The target is a DUF4783 domain-containing protein from Bacteroidota, possibly just one domain of it.

Target sequence: MVMAFMSQPTQAQDLTAKIAAAIRTANAKELGNHFNQTLDLRTPDSEGTYSKVQAEMIVKSFFSKYPPASYTQNHQGKSNDGSQYAIGVYKSGKHSFRTYYLVKNIGGKPVIHQLKFESED

Starting nanobody, numbered sequentially along the chain: QVQLVESGGGVVQAGGSLRLSCAASGSIRRHLTAAWYRQAPGNVRRLVAAILVFVGLTNYEDSVRGRFTISRDNAENTVSLQMNSLKPEDTAIYYCNVSLNVEPGTEEGSSWGQGTQVTVSS

Computed backbone of the complex, before any changes:
Amino acid sequence: MVMAFMSQPTQAQDLTAKIAAAIRTANAKELGNHFNQTLDLRTPDSEGTYSKVQAEMIVKSFFSKYPPASYTQNHQGKSNDGSQYAIGVYKSGKHSFRTYYLVKNIGGKPVIHQLKFESED
Amino acid sequence: QVQLVESGGGVVQAGGSLRLSCAASGSIRRHLTAAWYRQAPGNVRRLVAAILVFVGLTNYEDSVRGRFTISRDNAENTVSLQMNSLKPEDTAIYYCNVSLNVEPGTEEGSSWGQGTQVTVSS
């Protein structure tokens, strides 16, 4: 019980690599393919629990307003219940956002339960 | 340099409850984890509970799982530990920790409180 949270290498994992690629390319449709039916979503302009369809539209708006110049996943790993997390930095012009998401297995399918973009400024 | 101040410790009978609180003097917005550690006389300081902030994932020492709950209030810049069904073996000095790393309690990137005594009598 010494380690609180397991870290995983930054090597591509199937879903986390797909999520990172979708964010880097502002591909809200691809990212939305991995959403749970409802998810906790935060952007500078929106915060709440949204349907998959609503969340996709909100993320599309965020990508349009803040086009990605870069996205780097700095930390990723698993919790004790097998949930996967990632924490990274999303840059758009002069703006910097801490980006984090939580993936859970629902019926054997990994899906995004939380996705958040928080201003670091 | 963030300073942490614990409160809520004290003396309580076995079976009782206490809520520890940890207030930060400055922003802990950049800290990835918050945690509570405890140290009983003659023992090393050990992790009791940790929370990976922003994602909300928690981890607990086996002996406290189901009895203790760690939480963080981002708006109030505080970390709390709700302790229920207290036992004499929970007697210790409890320390708050916030860390810039995913691992709590790291030598680099951690800030610690001064500790608050919890004493559980039979």

Every structure and outcome here is computed rather than measured, with each mutation's effect inferred from a predicted complex.

## Mutant 1: R29A+F54Y

In the starting nanobody, our first reference, R29 of CDR1 hydrogen-bonds through the backbone to the target's R98. F54 of CDR2 rests against target residues R98 and Y100. Is R29A+F54Y predicted to bind more tightly or more loosely?

Result: More loosely, in the prediction. No reliable binding pose emerges, so the contacts cannot tell us whether the lost arginine or the added hydroxyl is responsible.

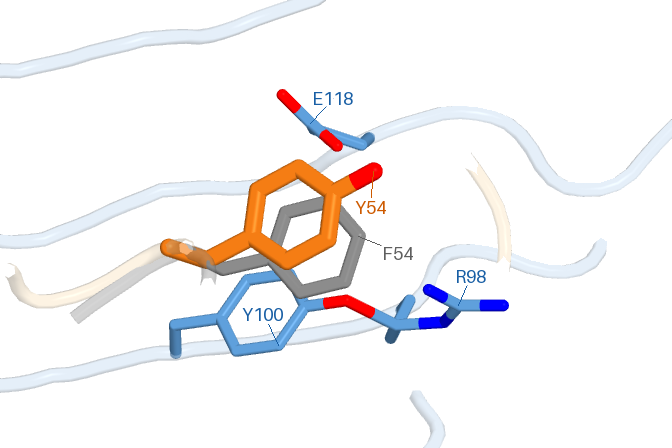
F54Y beside target R98, Y100 and E118; close-ups show the old side chain in gray, the new one in orange and the target in blue. Only one of the repeated predictions is pictured each time, with dashes for its possible hydrogen bonds; the description keeps to bonds found in a majority of the models.

## Mutant 2: V55L

V55 in CDR2 touches the target's Y85 and Y100 and makes a backbone hydrogen bond to its Q114. Does V55L damage the modelled interface?

Result: No, binding is predicted to benefit, and this becomes the reference. Leucine keeps those contacts and also packs against Y101 and Q114, so its extra reach probably fills this tyrosine-lined patch better. The nanobody's F54 trades contact with target R98 for a backbone hydrogen bond to K116, while its R30 comes close to the similarly charged R98.

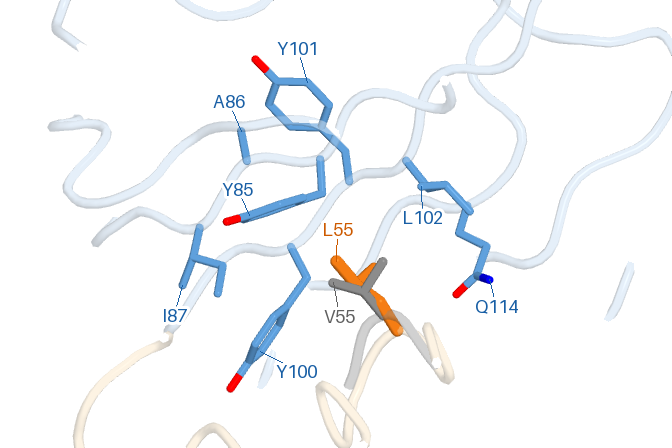
V55L among target Y85, Y100, Y101 and Q114.

## Mutant 3: R30K+F54I

R30 in CDR1 has a backbone hydrogen bond to the target's R98, though their positive charges sit close together. F54 touches target Y100 and has its backbone bond to K116. Would R30K+F54I be a step backward?

Result: No, a predicted step forward, and both mutations join the reference. K30 keeps the hydrogen bond without the close approach of charges. I54 keeps its predecessor's contacts and adds packing against K116, and the nanobody's L32 now meets target Y100. Less repulsion, a better fit or both could explain the gain.

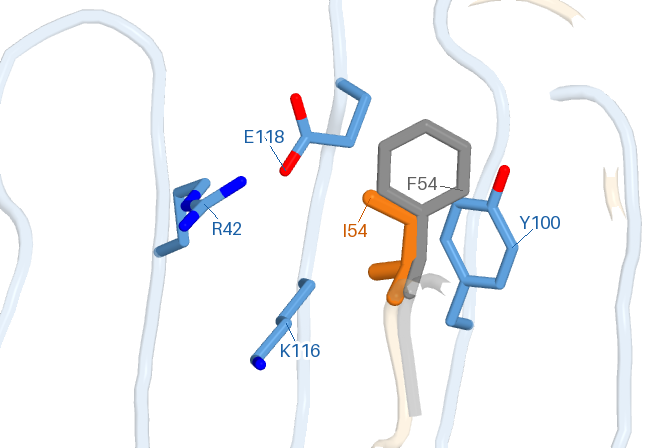
F54I near target R42, Y100, K116 and E118.

## Mutant 4: L52F+L55Y

In CDR2, L52 lies against the target's F5, Y85 and I87, and L55 against its Y85, Y100, Y101 and Q114. Should we expect L52F+L55Y to tighten or loosen binding?

Result: The prediction is much looser binding, with no dependable pose. Two aromatic rings may be too bulky where leucines fit, though either alone could be the problem.

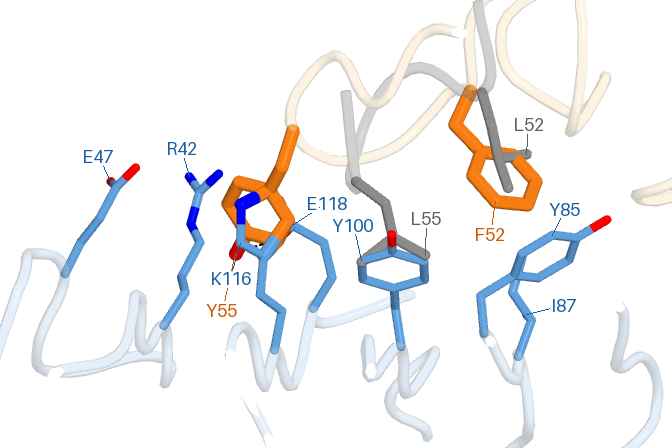
L55Y and L52F with target Y85, I87, Y100 and K116.

## Mutant 5: L55G

Besides packing against four target residues, L55 makes a backbone hydrogen bond to the target's Q114. Does L55G, which removes the side chain, harm the modelled interface?

Result: Yes, predicted binding suffers badly. The hydrogen bond survives, but all the packing at position 55 goes. The nanobody's I54 also loses target K116 and its L52 loses I87, which a new contact between its V53 and target Y100 does not offset. Leucine's side chain probably both fills the patch and steadies the loop.

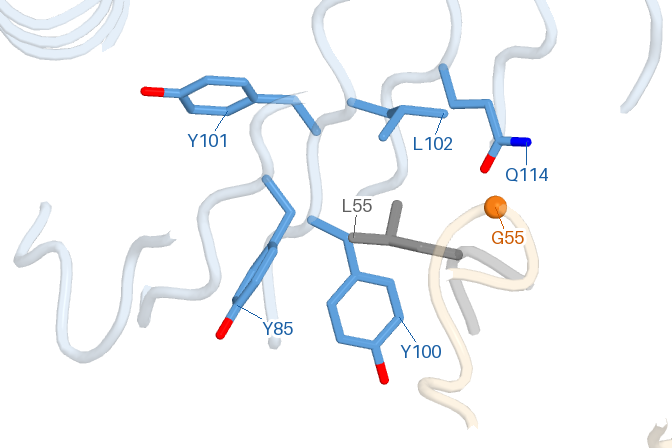
L55G with target Y85, Y100, Y101, L102 and Q114.

## Mutant 6: E103W

E103 in CDR3 sits at the target's N-terminus, touching M3 and hydrogen-bonding to the backbone of A4. Would E103W set the design back?

Result: Yes, predicted binding worsens. Tryptophan finds no lasting contact, and the nanobody's K30 loses its bond to target R98. The large ring apparently gives up a polar interaction without finding anywhere to bury itself.

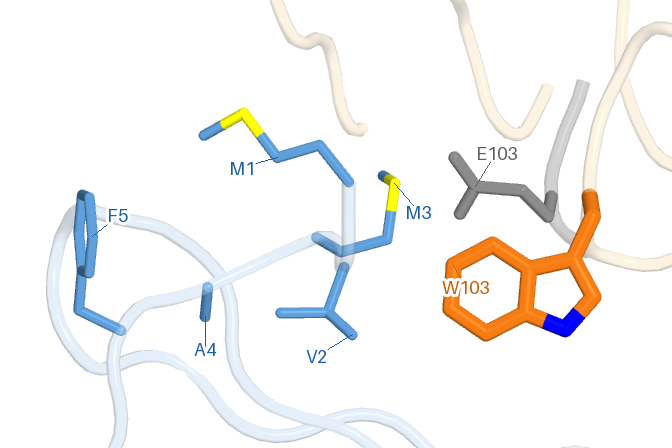
E103W beside target residues M1 through F5.

## Mutant 7: I54Y

I54 packs against the target's Y100 and K116, with a backbone hydrogen bond to the latter. Compared with the reference, is I54Y a tighter or looser binder in the prediction?

Result: Looser, as modelled. Tyrosine keeps Y100 and the hydrogen bond but stops packing against K116, and the nanobody's L32 parts from Y100. A compact branched side chain may fit here better than a long ring.

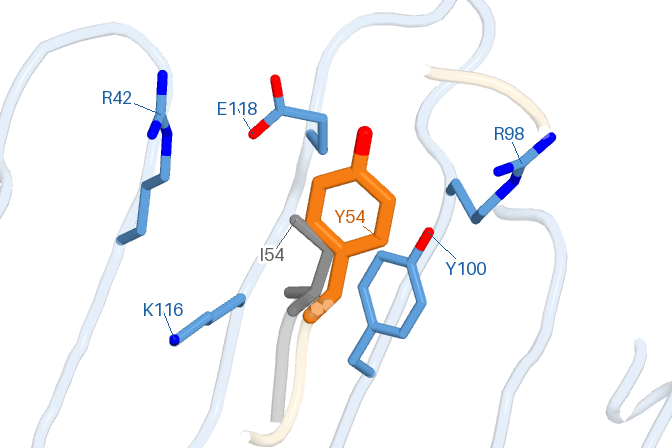
I54Y near target R42, R98, Y100, K116 and E118.

## Mutant 8: P104I

P104 in CDR3 touches only the target's A4. Is P104I expected to damage the interface?

Result: Yes, binding is predicted to suffer. Isoleucine makes no stable contact, although the nanobody's N59 engages target N80 more. Proline restricts the backbone, so it may have been helping to hold CDR3 in shape.

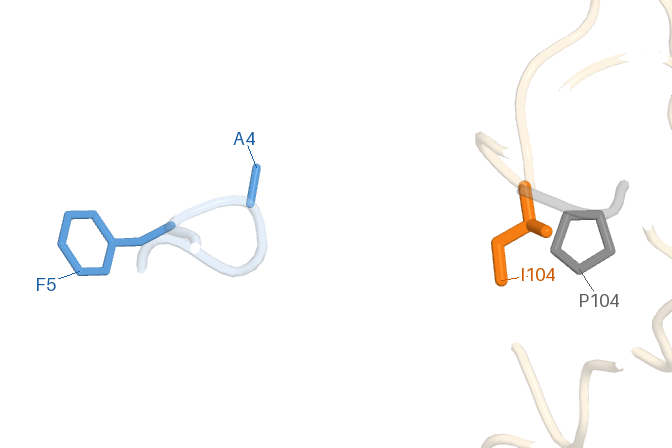
P104I beside target A4 and F5.

## Mutant 9: L32K+L55H

L32 in CDR1 leans on the target's R98 and Y100, while L55 occupies the patch around target Y85, Y100 and Y101. Would L32K+L55H be a step backward?

Result: Yes, predicted binding falls sharply and no convincing pose remains. Lysine could be repelled by R98, and polar histidine could suit the patch poorly, but the two effects cannot be separated.

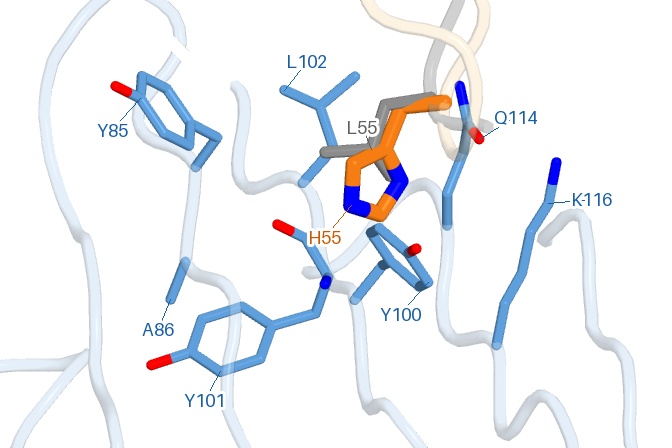
L55H overlaid on the reference pose, with target Y85, Y100, Y101 and Q114.

## Mutant 10: T33S

T33 in CDR1 touches F5, near the target's N-terminus. Does T33S, which removes one methyl group, tighten or loosen predicted binding?

Result: It tightens predicted binding and enters the reference. S33 has no persistent target contact. The nanobody's L32 moves from target Y100 to H75, its L52 leaves I87, and its I54 stops packing against K116. These contacts do not explain the gain, and they suggest that lost K116 packing is not the whole story for I54Y.

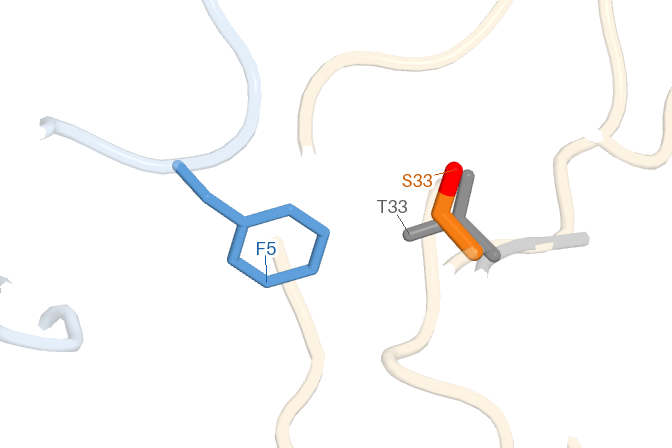
T33S beside target F5.

## Mutant 11: H31Y+V53I+N59R

Neither H31 in CDR1 nor V53 in CDR2 consistently touches the target. N59 in CDR2 packs against target A4 and hydrogen-bonds to its backbone and to N80. Does H31Y+V53I+N59R hurt the modelled interface?

Result: No, binding is predicted to improve, and all three are carried forward. Y31 and I53 still make no regular contact, and R59 only grazes N80. The nanobody's A50, L52 and V102 all let go of target F5, while its L55 packs against Y85. No single mutation can be credited, but gripping F5 appears unnecessary.

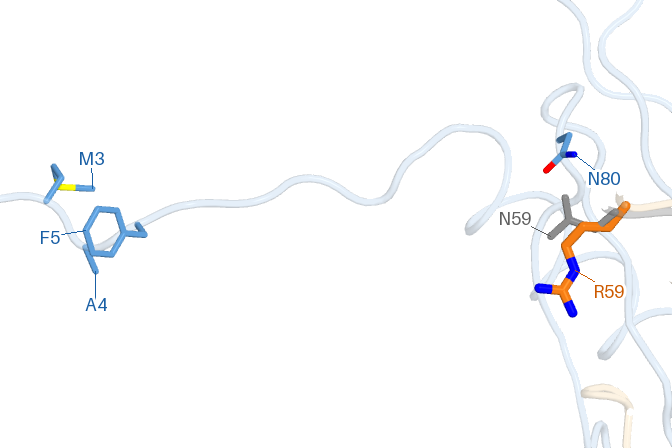
N59R with target M3, A4, F5 and N80.

## Mutant 12: R29L

In the current reference, R29 forms a salt bridge with the target's E118 while lying near its positively charged R42. Would R29L move the design backward?

Result: Yes, predicted binding is far worse. Leucine makes no lasting target contact. The attraction to E118 probably outweighs any repulsion from R42, a reading that also fits the earlier mutant containing R29A.

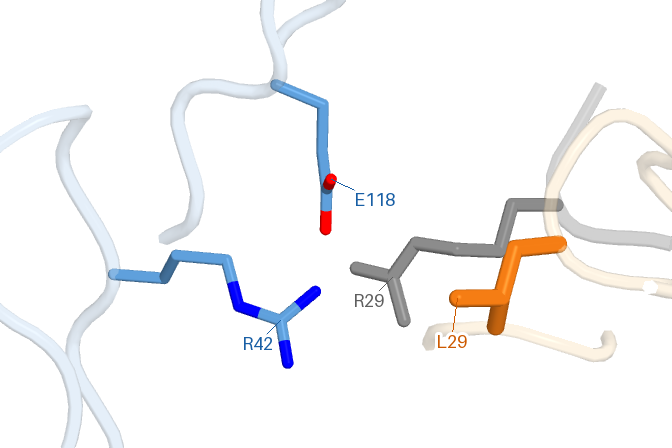
R29L beside target R42 and E118.

## Mutant 13: L57K

L57 in CDR2 nestles against the target's S79, Y85 and L102. Is L57K predicted to be a tighter or a looser binder?

Result: Much looser, by prediction, with no trustworthy pose. Burying a charge against a tyrosine ring and a leucine costs hydration with little in return, which is the likely trouble.

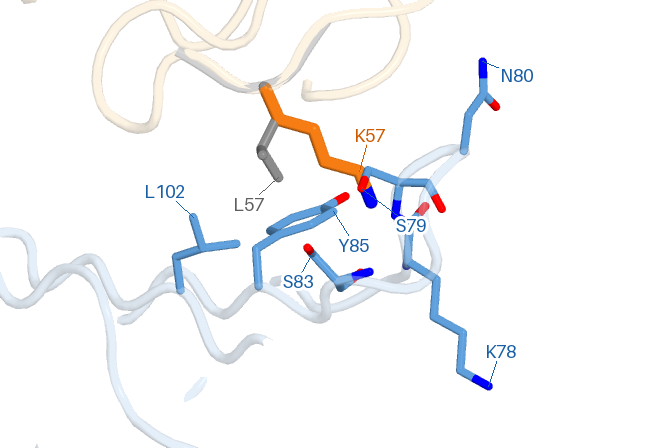
L57K overlaid on the reference pose, with target S79, N80, Y85 and L102.

## Mutant 14: I54T+L55H+T58S

In CDR2, I54 touches the target's Y100 and bonds through the backbone to K116. L55 fills its tyrosine-lined patch, and T58 just brushes target N80. Is I54T+L55H+T58S expected to damage the interface?

Result: Yes, predicted binding suffers severely, and the model settles on no clear pose. Making two neighboring hydrophobic residues polar is a plausible cause. L55H has now appeared in two large losses, though never alone.

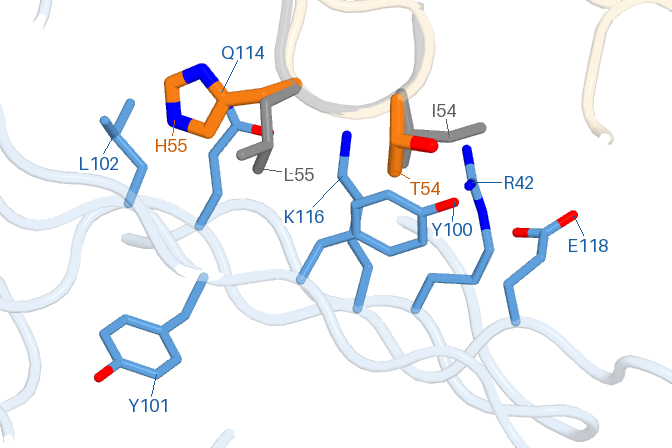
L55H and I54T overlaid on the reference pose, with target Y100, Y101, Q114 and K116.

## Mutant 15: I54F+L55V+R59N

I54 and L55 hold the backbone bonds to the target's K116 and Q114 and both touch its Y100, while R59 scarcely reaches target N80. Would restoring the starting residues with I54F+L55V+R59N be a step backward?

Result: Yes, a large predicted one, and the pose shifts. F54 packs against R98 and Y100 but loses the K116 bond, and V55 no longer reaches Y101. N59 returns to target A4, and the nanobody's A50 and L52 return to F5, while its K30 and L32 lose R98. Those N-terminal contacts seem a poor exchange for a hold on the target's strands.

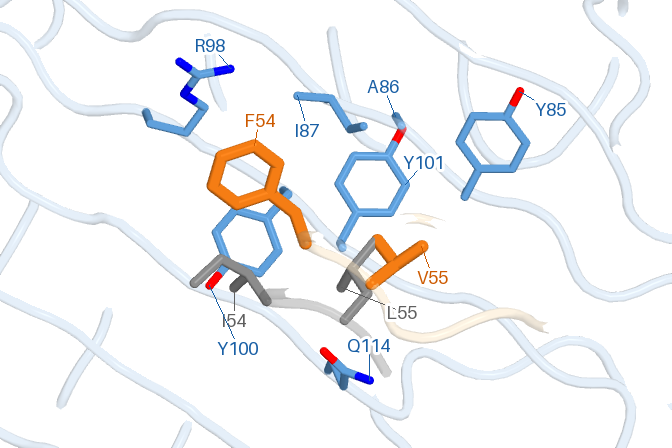
L55V and I54F with target Y85, R98, Y100, Y101 and Q114.

## Mutant 16: I54L+L55I+V102I

I54 and L55 sit side by side on the target's Y100, with L55 also touching Y85, Y101 and Q114. V102 in CDR3 touches target H75. Is I54L+L55I+V102I expected to bind more tightly or more loosely?

Result: Predicted binding is looser, and the pose moves. L54 touches R98 and Y100 but lacks the K116 bond. I55 keeps Y85 and the Q114 bond, swapping its other packing for I87 and L102, while I102 adds Y85. The nanobody's K30 and L32 lose target R98, though its R29 gains bonds to R98 and Y100. All three mutations preserve hydrophobicity, so shape probably matters too.

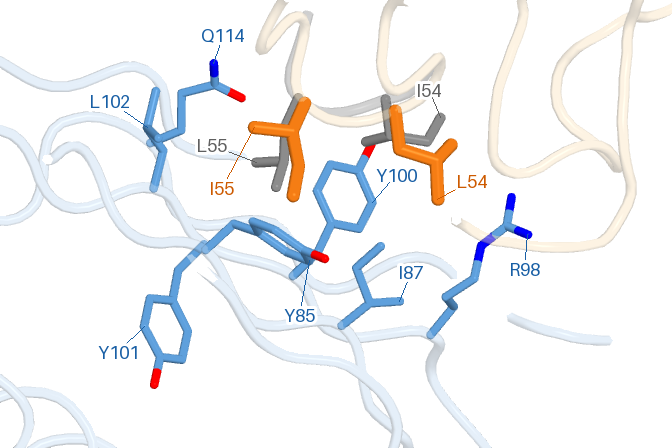
L55I and I54L with target Y85, I87, R98, Y100 and L102.

## The best design and what the target wants

The best design is mutant 11, which carries R30K+H31Y+T33S+V53I+F54I+V55L+N59R. Its interface is confidently modelled, and it is predicted to bind far better than the start.

Final sequence: QVQLVESGGGVVQAGGSLRLSCAASGSIRKYLSAAWYRQAPGNVRRLVAAILIILGLTRYEDSVRGRFTISRDNAENTVSLQMNSLKPEDTAIYYCNVSLNVEPGTEEGSSWGQGTQVTVSS

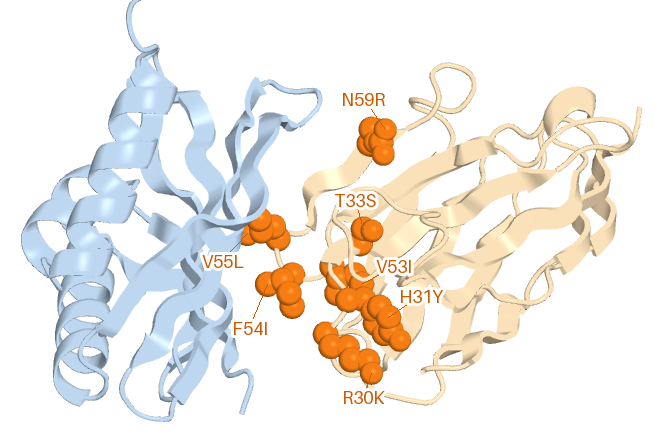
The whole final complex, with the target in pale blue, the nanobody in pale orange and side chains that differ from the start as orange spheres.

The predictions favor a hydrophobic CDR2 laid across the target's strands. Leucine is the best residue tried at nanobody position 55, where it meets target Y85, Y100, Y101 and Q114. Isoleucine is favored at 54, against Y100, and these two positions also make backbone hydrogen bonds to Q114 and K116, respectively. The leucines at 52 and 57 flank them on target Y85, with L57 also covering S79 and L102.

Around that core, the predictions favor arginine at nanobody position 29 to pair with target E118. K30 supplies a backbone bond to R98, while the nonpolar L32 and V102 cover target H75. The smaller serine is preferred at 33, and the glutamate at 103 and proline at 104 each beat the one replacement tried.

The predictions argue against removing the side chain at 55, putting a charge at 57, tyrosine at 54 or leucine at 29. Aromatics at 52 and 55, and polar residues at 32, 54 and 55, also look risky, though they were tried only in combination. More contact with the target's N-terminus is no guarantee of a gain: the best predicted design lets go of F5 and relies on a close fit to the strands.